# Redesigning a helical minibinder against a blue copper domain

The starting design is a 66-residue minibinder that rests two helices against the loops of a blue (type 1) copper domain-containing protein from a Flavobacteriales bacterium. All structures and binding effects described here are computed, and none has been measured.

Target sequence: MITTAGKRIALPLLLACACLSACSTPEAKDTGAATPEVAKTGHVPTSVAISIAQMKFNPDTVTIQQGDTLIFTNNDVVDHDATALPDSAWTSGPLKPGDSWKVVPGASTEYFCSIHVVMRGDIVVE

Starting binder: NRRRRRERIRRILQLIYYYLVERVNRIVDRLARRASRREREILEEIREIIQETLYDIFLAIRNALQ

Here is the predicted structure of the unmutated complex.
Amino acid sequence: MITTAGKRIALPLLLACACLSACSTPEAKDTGAATPEVAKTGHVPTSVAISIAQMKFNPDTVTIQQGDTLIFTNNDVVDHDATALPDSAWTSGPLKPGDSWKVVPGASTEYFCSIHVVMRGDIVVE
Amino acid sequence: NRRRRRERIRRILQLIYYYLVERVNRIVDRLARRASRREREILEEIREIIQETLYDIFLAIRNALQ
């Protein structure tokens, strides 16, 4: 019988991803370019996007590596913010529709929108 | 003209929305300062309902002004 078993497919695709990593590092400069501390783990700092829409953070839980950047974009029709707990360790301040804001969290934290306090999110830093 | 009037109404809608959201936050926070743990839980549920309702009303009016 025919089984559309999507499980048997994807073998070759994984190889293509491996080629991307090494050759694409254009820049390496700097004090701590490709710095050993970051490169030592084999991790290249990346950016992770969080979309604010429909009164929610999307995704509302993210796991990132130390040094990664979070980019918050307000894709909703009202102002929002992203404010860390406790004590507002960081805050975007008001983000109008269309605004973006970046942060490199130093530690795992919970955050919320201080305008609409029912909106919450979690950041896990590994 | 018509476009200018619609833009003016939209701006007024935004001012009213943020005023009401801010006022709900201030009222709930004031009540919560003297509330028991159980009462604070109820207040937070009420805040959520009111703010979700305000957002839905804002969307409906904004869409009607498109």

From helix 1, Y17 and Y18 lie against target V78 and hydrogen-bond to target H116 and the D79 backbone, respectively. V21 meets target I115 and H116, and N25 bonds to the I115 backbone. From helix 2, R47 and E48 touch target V117 and V118, Y55 spans target M55, D76 and V78, and F58 and R62 reach target V77. Mutations always refer to the binder, and each round starts from the best design so far.

## 1. Y18H+F58S

Y18 contacts target V78 and D79, while F58 covers target V77 and V78. The prediction classifies Y18H+F58S as strongly affinity-reducing. No reliable binding arrangement emerges, perhaps because shrinking both rings withdraws too much nonpolar surface from the valines. The starting design stays.

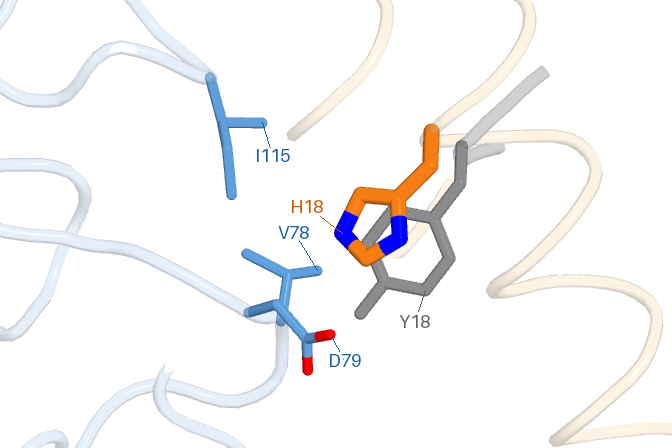
Y18H beside target V78, D79 and I115, with the old side chain gray, the new one orange and target residues blue. The close-ups each come from a single predicted structure, whose polar contacts are dashed; the text goes by what most predictions agree on, which may be fewer bonds.

## 2. E48L+Q51K

E48 rests on target V118, and Q51 grazes target M55 and I115 through V117. Versus the starting design, E48L+Q51K is predicted to bind far worse. The variant cannot be placed with confidence and is dropped. Removing an acid and adding a base may be unfavorable beside this largely nonpolar patch.

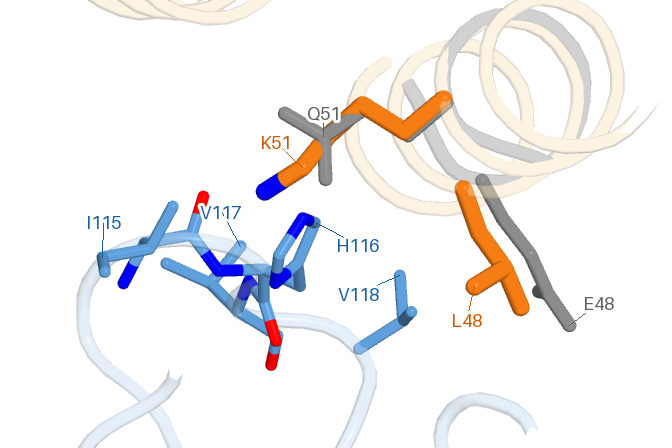
E48L+Q51K laid onto the earlier pose, with target I115, H116, V117 and V118.

## 3. Y17E+R62E

Y17 touches target V78 and bonds to target H116, while R62 lies on target V77. In the model, Y17E+R62E greatly hurts binding. Its position on the target is uncertain, and it is set aside. Carboxylates are costly to bury and plausibly make poor neighbors for the valines.

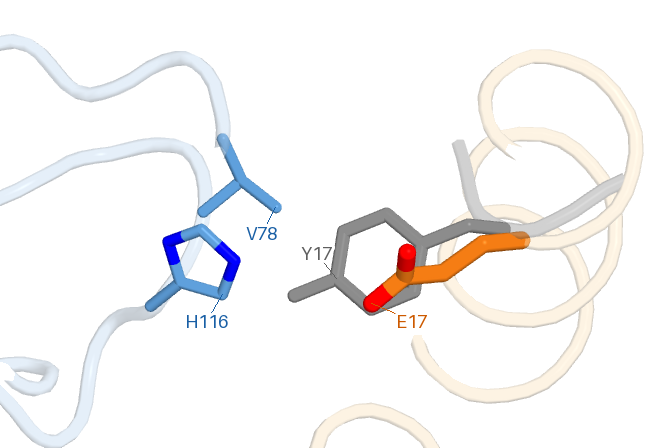
Y17E laid onto the earlier pose, with target V78 and H116.

## 4. Y17E+Y18W

These neighboring tyrosines share target V78 and bond to target H116 and the D79 backbone. The binder bearing Y17E+Y18W is predicted to engage the target less tightly than the starting design, which is kept.

E17 preserves the V78 contact and H116 bond, but W18 leaves V78 and D79 for target I115. Binder F58 also loses V78, while L59 gains target V77. Thinner coverage of V78 and the missing D79 bond may explain the decline.

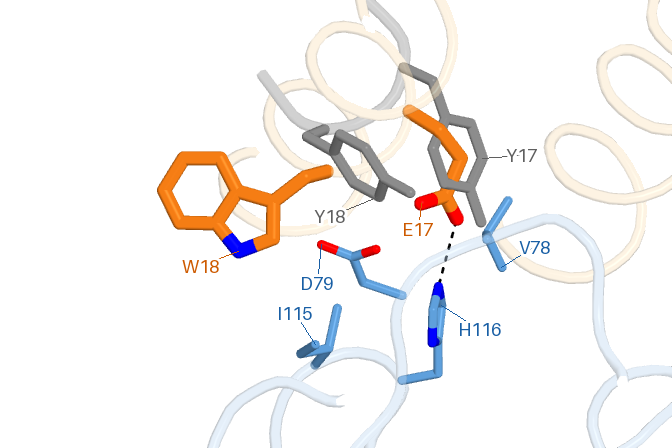
Y17E+Y18W with target V78, D79, I115 and H116.

## 5. R3E+R37G

Neither R3 in helix 1 nor R37 in helix 2 makes a lasting target contact. With R3E+R37G, computed affinity is neither appreciably raised nor lowered. The replacements also stay clear of the target, consistent with tolerant positions outside the interface. Neither is carried forward from this round.

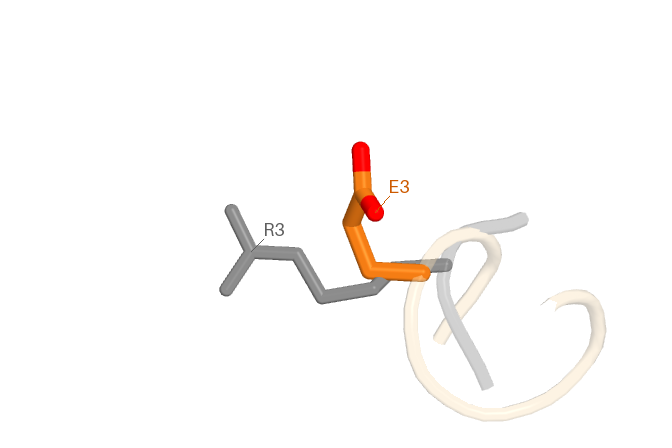
R3E, with no target residue close enough to be drawn.

## 6. Q14K+R62Y

Q14 has no persistent partner, and R62 touches target V77. Q14K+R62Y is expected to strengthen the complex, and becomes the best design so far.

K14 hydrogen-bonds to the target V77 backbone, whereas Y62 makes no stable contact at this stage. A long, flexible lysine is well suited to reaching a loop carbonyl. That bond is a plausible source of the gain, although the mutations are not tested separately.

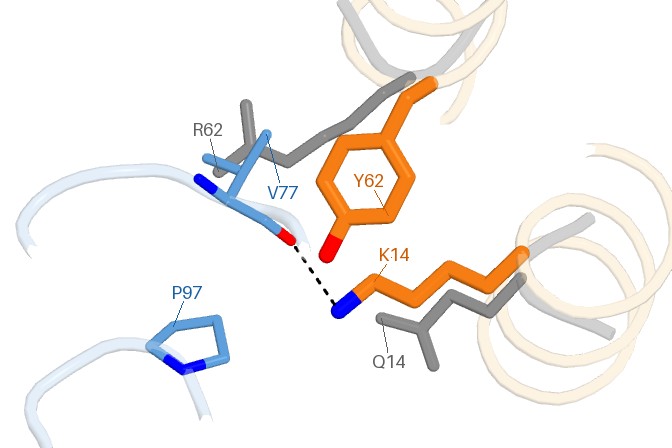
Q14K+R62Y with target V77 and P97.

## 7. Y18F+L59M

Y18 touches target V78 and bonds to the D79 backbone, while L59 only brushes target V77. Y18F+L59M is classified as affinity-reducing in the prediction and is not retained.

F18 keeps its neighbors and adds target I115, but has no hydroxyl for the D79 bond. M59 settles onto V77, while binder V21, N25 and R47 lose contact with target H116, V117 and V118, respectively. The added nonpolar contact apparently fails to repay these losses.

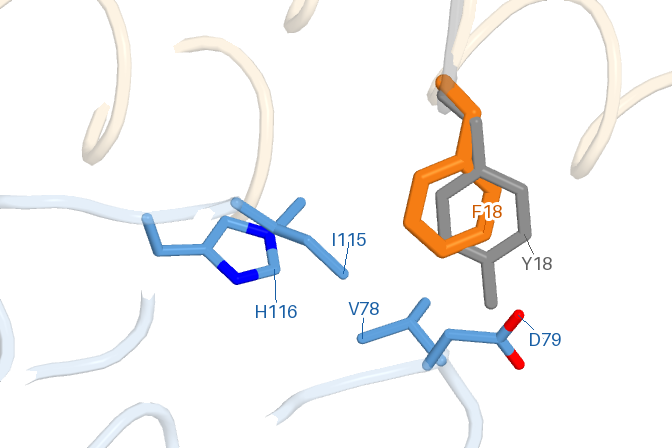
Y18F with target V78, D79, I115 and H116, the old binder laid onto the new pose.

## 8. R3E+R10I

R3 and R10 lie early in helix 1, without steady target partners. Versus the best design so far, R3E+R10I is predicted to bind better, and both mutations are adopted.

Neither new residue engages the target, although binder F58 regains contact with target V77. The contacts do not readily explain the gain. Reduced repulsion within this arginine-rich helix is one possibility, but R3E brought no clear benefit alongside R37G.

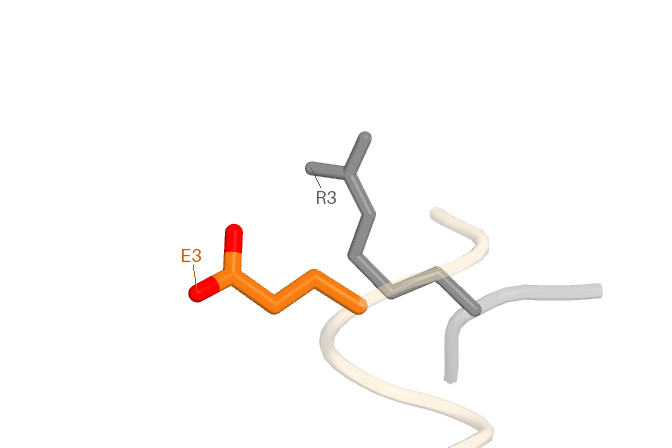
R3E, shown without target residues because none lies near enough.

## 9. Y18L+Y55W

Y18 touches target V78 and now bonds to both backbone and side chain of target D79. Y55 lies across target Q54, M55, D76 and V78, bonding to D76. Y18L+Y55W severely hurts modelled binding and is discarded. No dependable complex is obtained. Both hydroxyls are gone, and tryptophan may also be too bulky for its site.

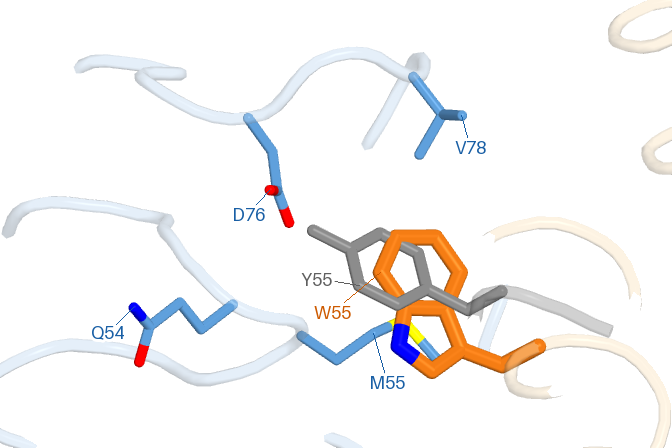
Y55W with target Q54, M55, D76 and V78.

## 10. V21P+N25L

V21 sits against target I115 and H116, and N25 bonds to the I115 backbone. The binder bearing V21P+N25L is expected to engage the target far less tightly, so the best design so far stands. Its placement is unresolved. Proline probably disrupts helix 1, and leucine's side chain cannot donate a hydrogen bond.

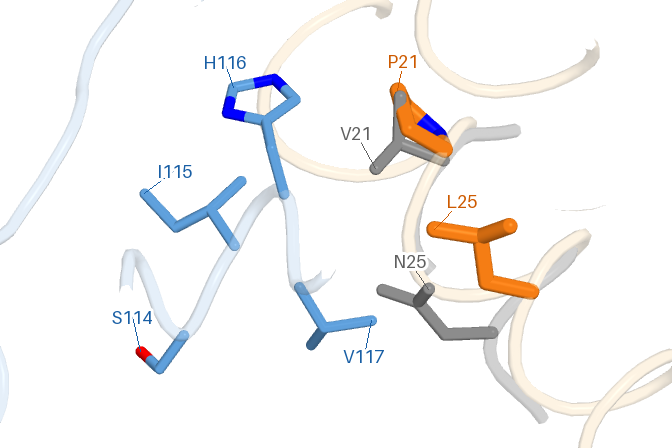
V21P+N25L laid onto the earlier pose, with target S114, I115, H116 and V117.

## 11. Q51V+E52I

Q51 skims target M55 and I115 through V118, while E52 has no regular contact. With Q51V+E52I, predicted affinity is raised, making this the best design so far.

I52 now rests on target M55, and V51 lightly touches target M55, H116 and V118. Binder V21 loosens its hold on target I115 and H116. Surrounding the methionine with nonpolar side chains likely outweighs that loss, though the share of each mutation is unknown.

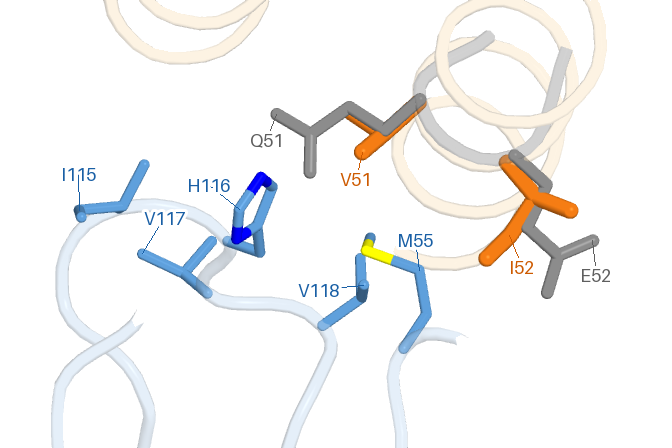
Q51V+E52I with target M55 and I115 through V118.

## 12. Y18S+V51M

Y18 supplies contact with target V78 and the D79 backbone bond, while V51 grazes target M55, H116 and V118. Y18S+V51M is expected to weaken the complex and is not kept.

S18 loses steady contact with the target, and M51 only brushes target M55 and I115. Serine has a hydroxyl, but seemingly lacks the reach and surface that the tyrosine ring provides.

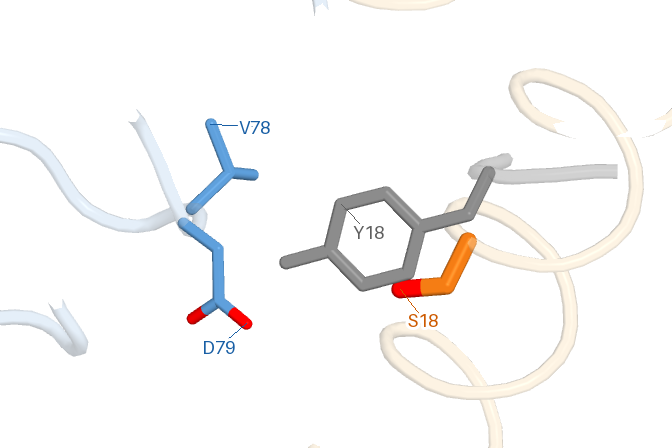
Y18S with target V78 and D79.

## 13. E48K+Y55R

E48 touches target V118, and Y55 covers the patch around target M55 while bonding to target D76. The computed classification of E48K+Y55R is strongly affinity-reducing. The variant has no credible docked structure and is dropped. Arginine could in principle pair with D76, but may substitute poorly for a ring between methionine and valine.

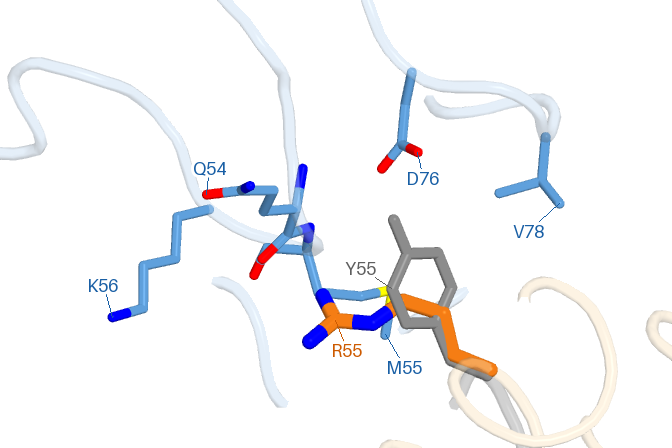
Y55R laid onto the earlier pose, with target Q54, M55, K56, D76 and V78.

## 14. V21H+N25Y

V21 now lies only loosely against target I115 and H116, and N25 bonds to the I115 backbone. Versus the best design so far, V21H+N25Y is predicted to bind far worse and is abandoned.

Both new residues bond to the I115 backbone, and binder Y18, E48 and L59 gain interactions with target D79, V117 and V77, respectively. However, R47 loses target V117 and V118, and I52 loses target M55. The larger side chains may secure their bonds by disturbing the fit of helix 2.

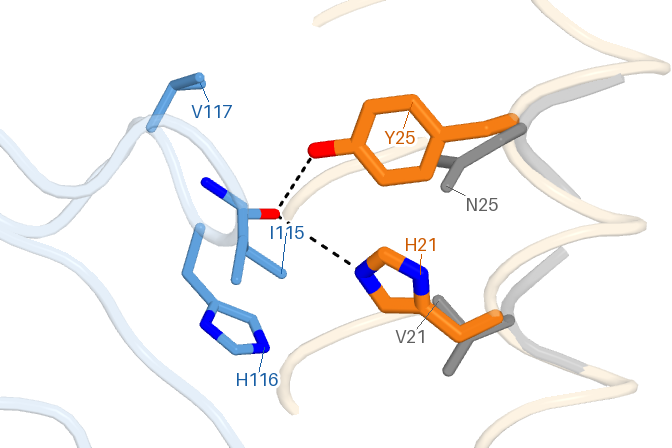
V21H+N25Y with target I115, H116 and V117, the old binder laid onto the new pose.

## 15. N25K+R47E

N25 bonds to the target I115 backbone, and R47 lies along target V117 and V118. N25K+R47E makes little difference to predicted binding and is not adopted.

K25 bonds to the target S114 backbone instead and touches V117, while E47 keeps only V118. Lysine appears to take over the contact that position 47 gives up, suggesting some flexibility at this edge.

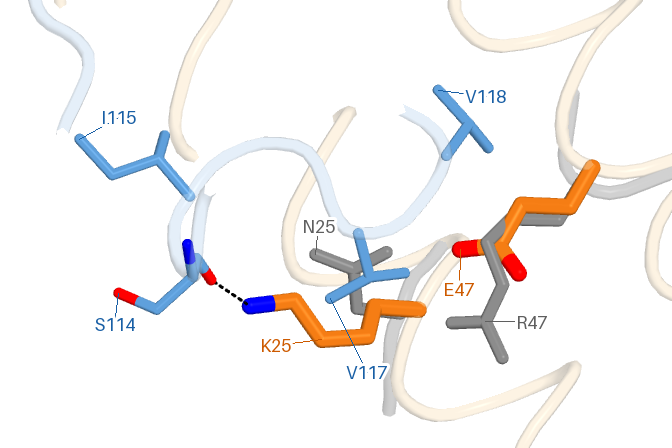
N25K+R47E with target S114, I115, V117 and V118.

## 16. Y18R+Y55F

Y18 and Y55 both touch target V78, bonding to the target D79 backbone and D76, respectively. The binder bearing Y18R+Y55F is modelled as engaging the target far less tightly and is set aside.

R18 contacts target I115 instead. F55 keeps target M55 and V78 but loses Q54 and D76. Both hydrogen bonds disappear, which suggests that nonpolar contact alone does not replace these tyrosines.

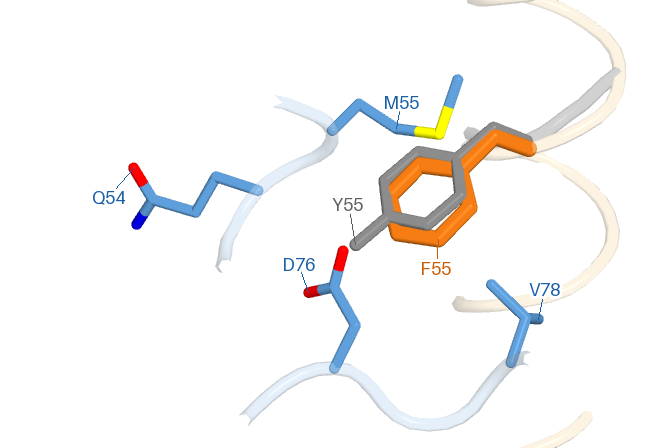
Y55F with target Q54, M55, D76 and V78.

## 17. K14F+E48L

K14 bonds to the target V77 backbone, and E48 meets target V118. With K14F+E48L, computed affinity is sharply lowered, and the best design so far remains.

The binder shifts, with F14 on target V78, L48 still on V118 and L59 gaining V77. Losing the lysine bond may permit this movement, but E48L also appears in the failed prediction of round 2 and could contribute.

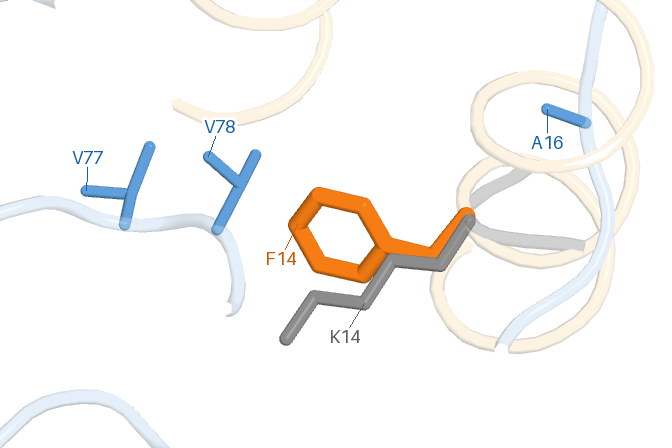
K14F with target A16, V77 and V78, the old binder laid onto the new pose.

## 18. Y18F+N25F

Y18 and N25 tie helix 1 to the backbones of target D79 and I115, respectively. Y18F+N25F is expected to weaken the complex greatly and is not retained. The model finds no convincing placement. Phenylalanine can make neither bond, so the helix probably loses its attachment to both loops at once.

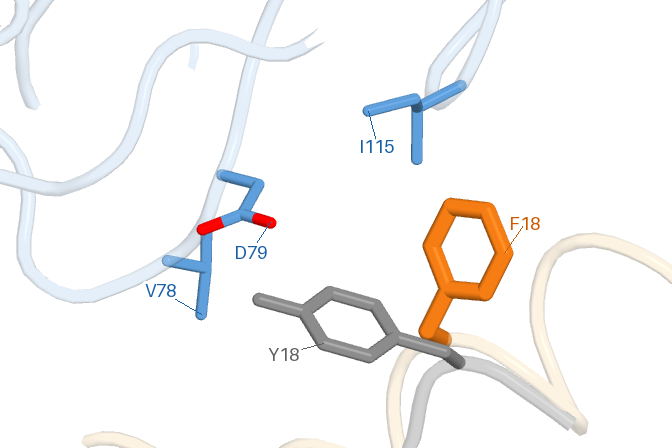
Y18F laid onto the earlier pose, with target V78, D79 and I115.

## 19. F58Y+L59I

F58 covers target V77 and V78, with L59 just reaching V77. The prediction classifies F58Y+L59I as strongly affinity-reducing, and neither mutation is kept.

Y58 holds only V78, I59 grazes target D76 and V77, and binder K14 loses its bond to the V77 backbone. The added hydroxyl or altered branching may upset a close fit around V77, despite the chemical similarity of the replacements.

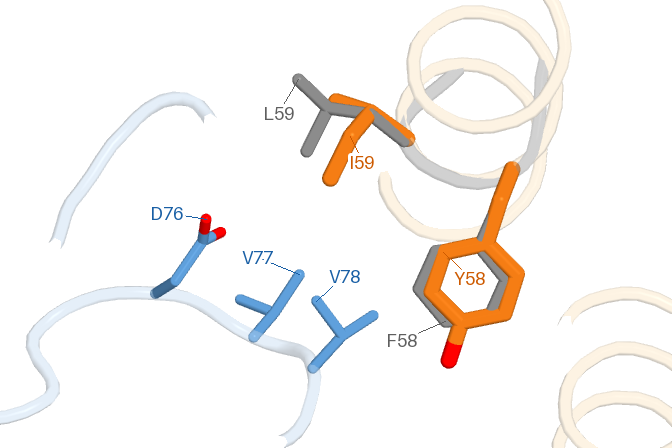
F58Y+L59I with target D76, V77 and V78.

## The resulting design

The best design overall is that of round 11, carrying R3E+R10I+Q14K+Q51V+E52I+R62Y. It is predicted to bind far better than the start, with a confidently modelled interface in which Y62 now touches target V77.

Final binder: NRERRRERIIRILKLIYYYLVERVNRIVDRLARRASRREREILEEIREIIVITLYDIFLAIYNALQ

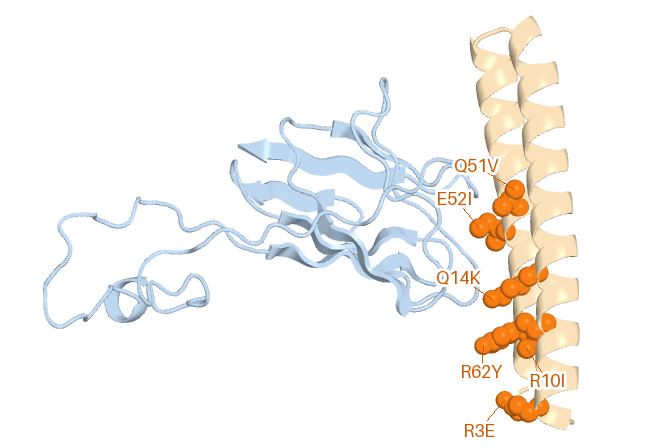
The final complex, with the target pale blue, the binder pale orange and side chains that differ from the start as orange spheres.

## What the target wants from a binder

The predictions favor aromatic cover over target V77 and V78, held by well-placed hydrogen bonds. Binder Y17, Y18 and Y55 combine both functions, bonding to target H116, the D79 backbone and D76, while F58 supplies a plain nonpolar ring. Around this core, they favor lysine at binder position 14 for the V77 backbone, a donor such as asparagine or lysine at 25, and valine and isoleucine at 51 and 52 beside target M55. R47 and E48 line target V117 and V118, with position 47 appearing the more adaptable.

The predictions disfavor replacing the core aromatics, even conservatively, putting proline or histidine at 21 or aromatics at 25, and exchanging E48 for leucine or lysine. New contacts often fail to compensate when established ones are lost. Because every mutation is tested with a partner, these preferences are inferences, strongest where they recur, as at binder positions 18, 48 and 55.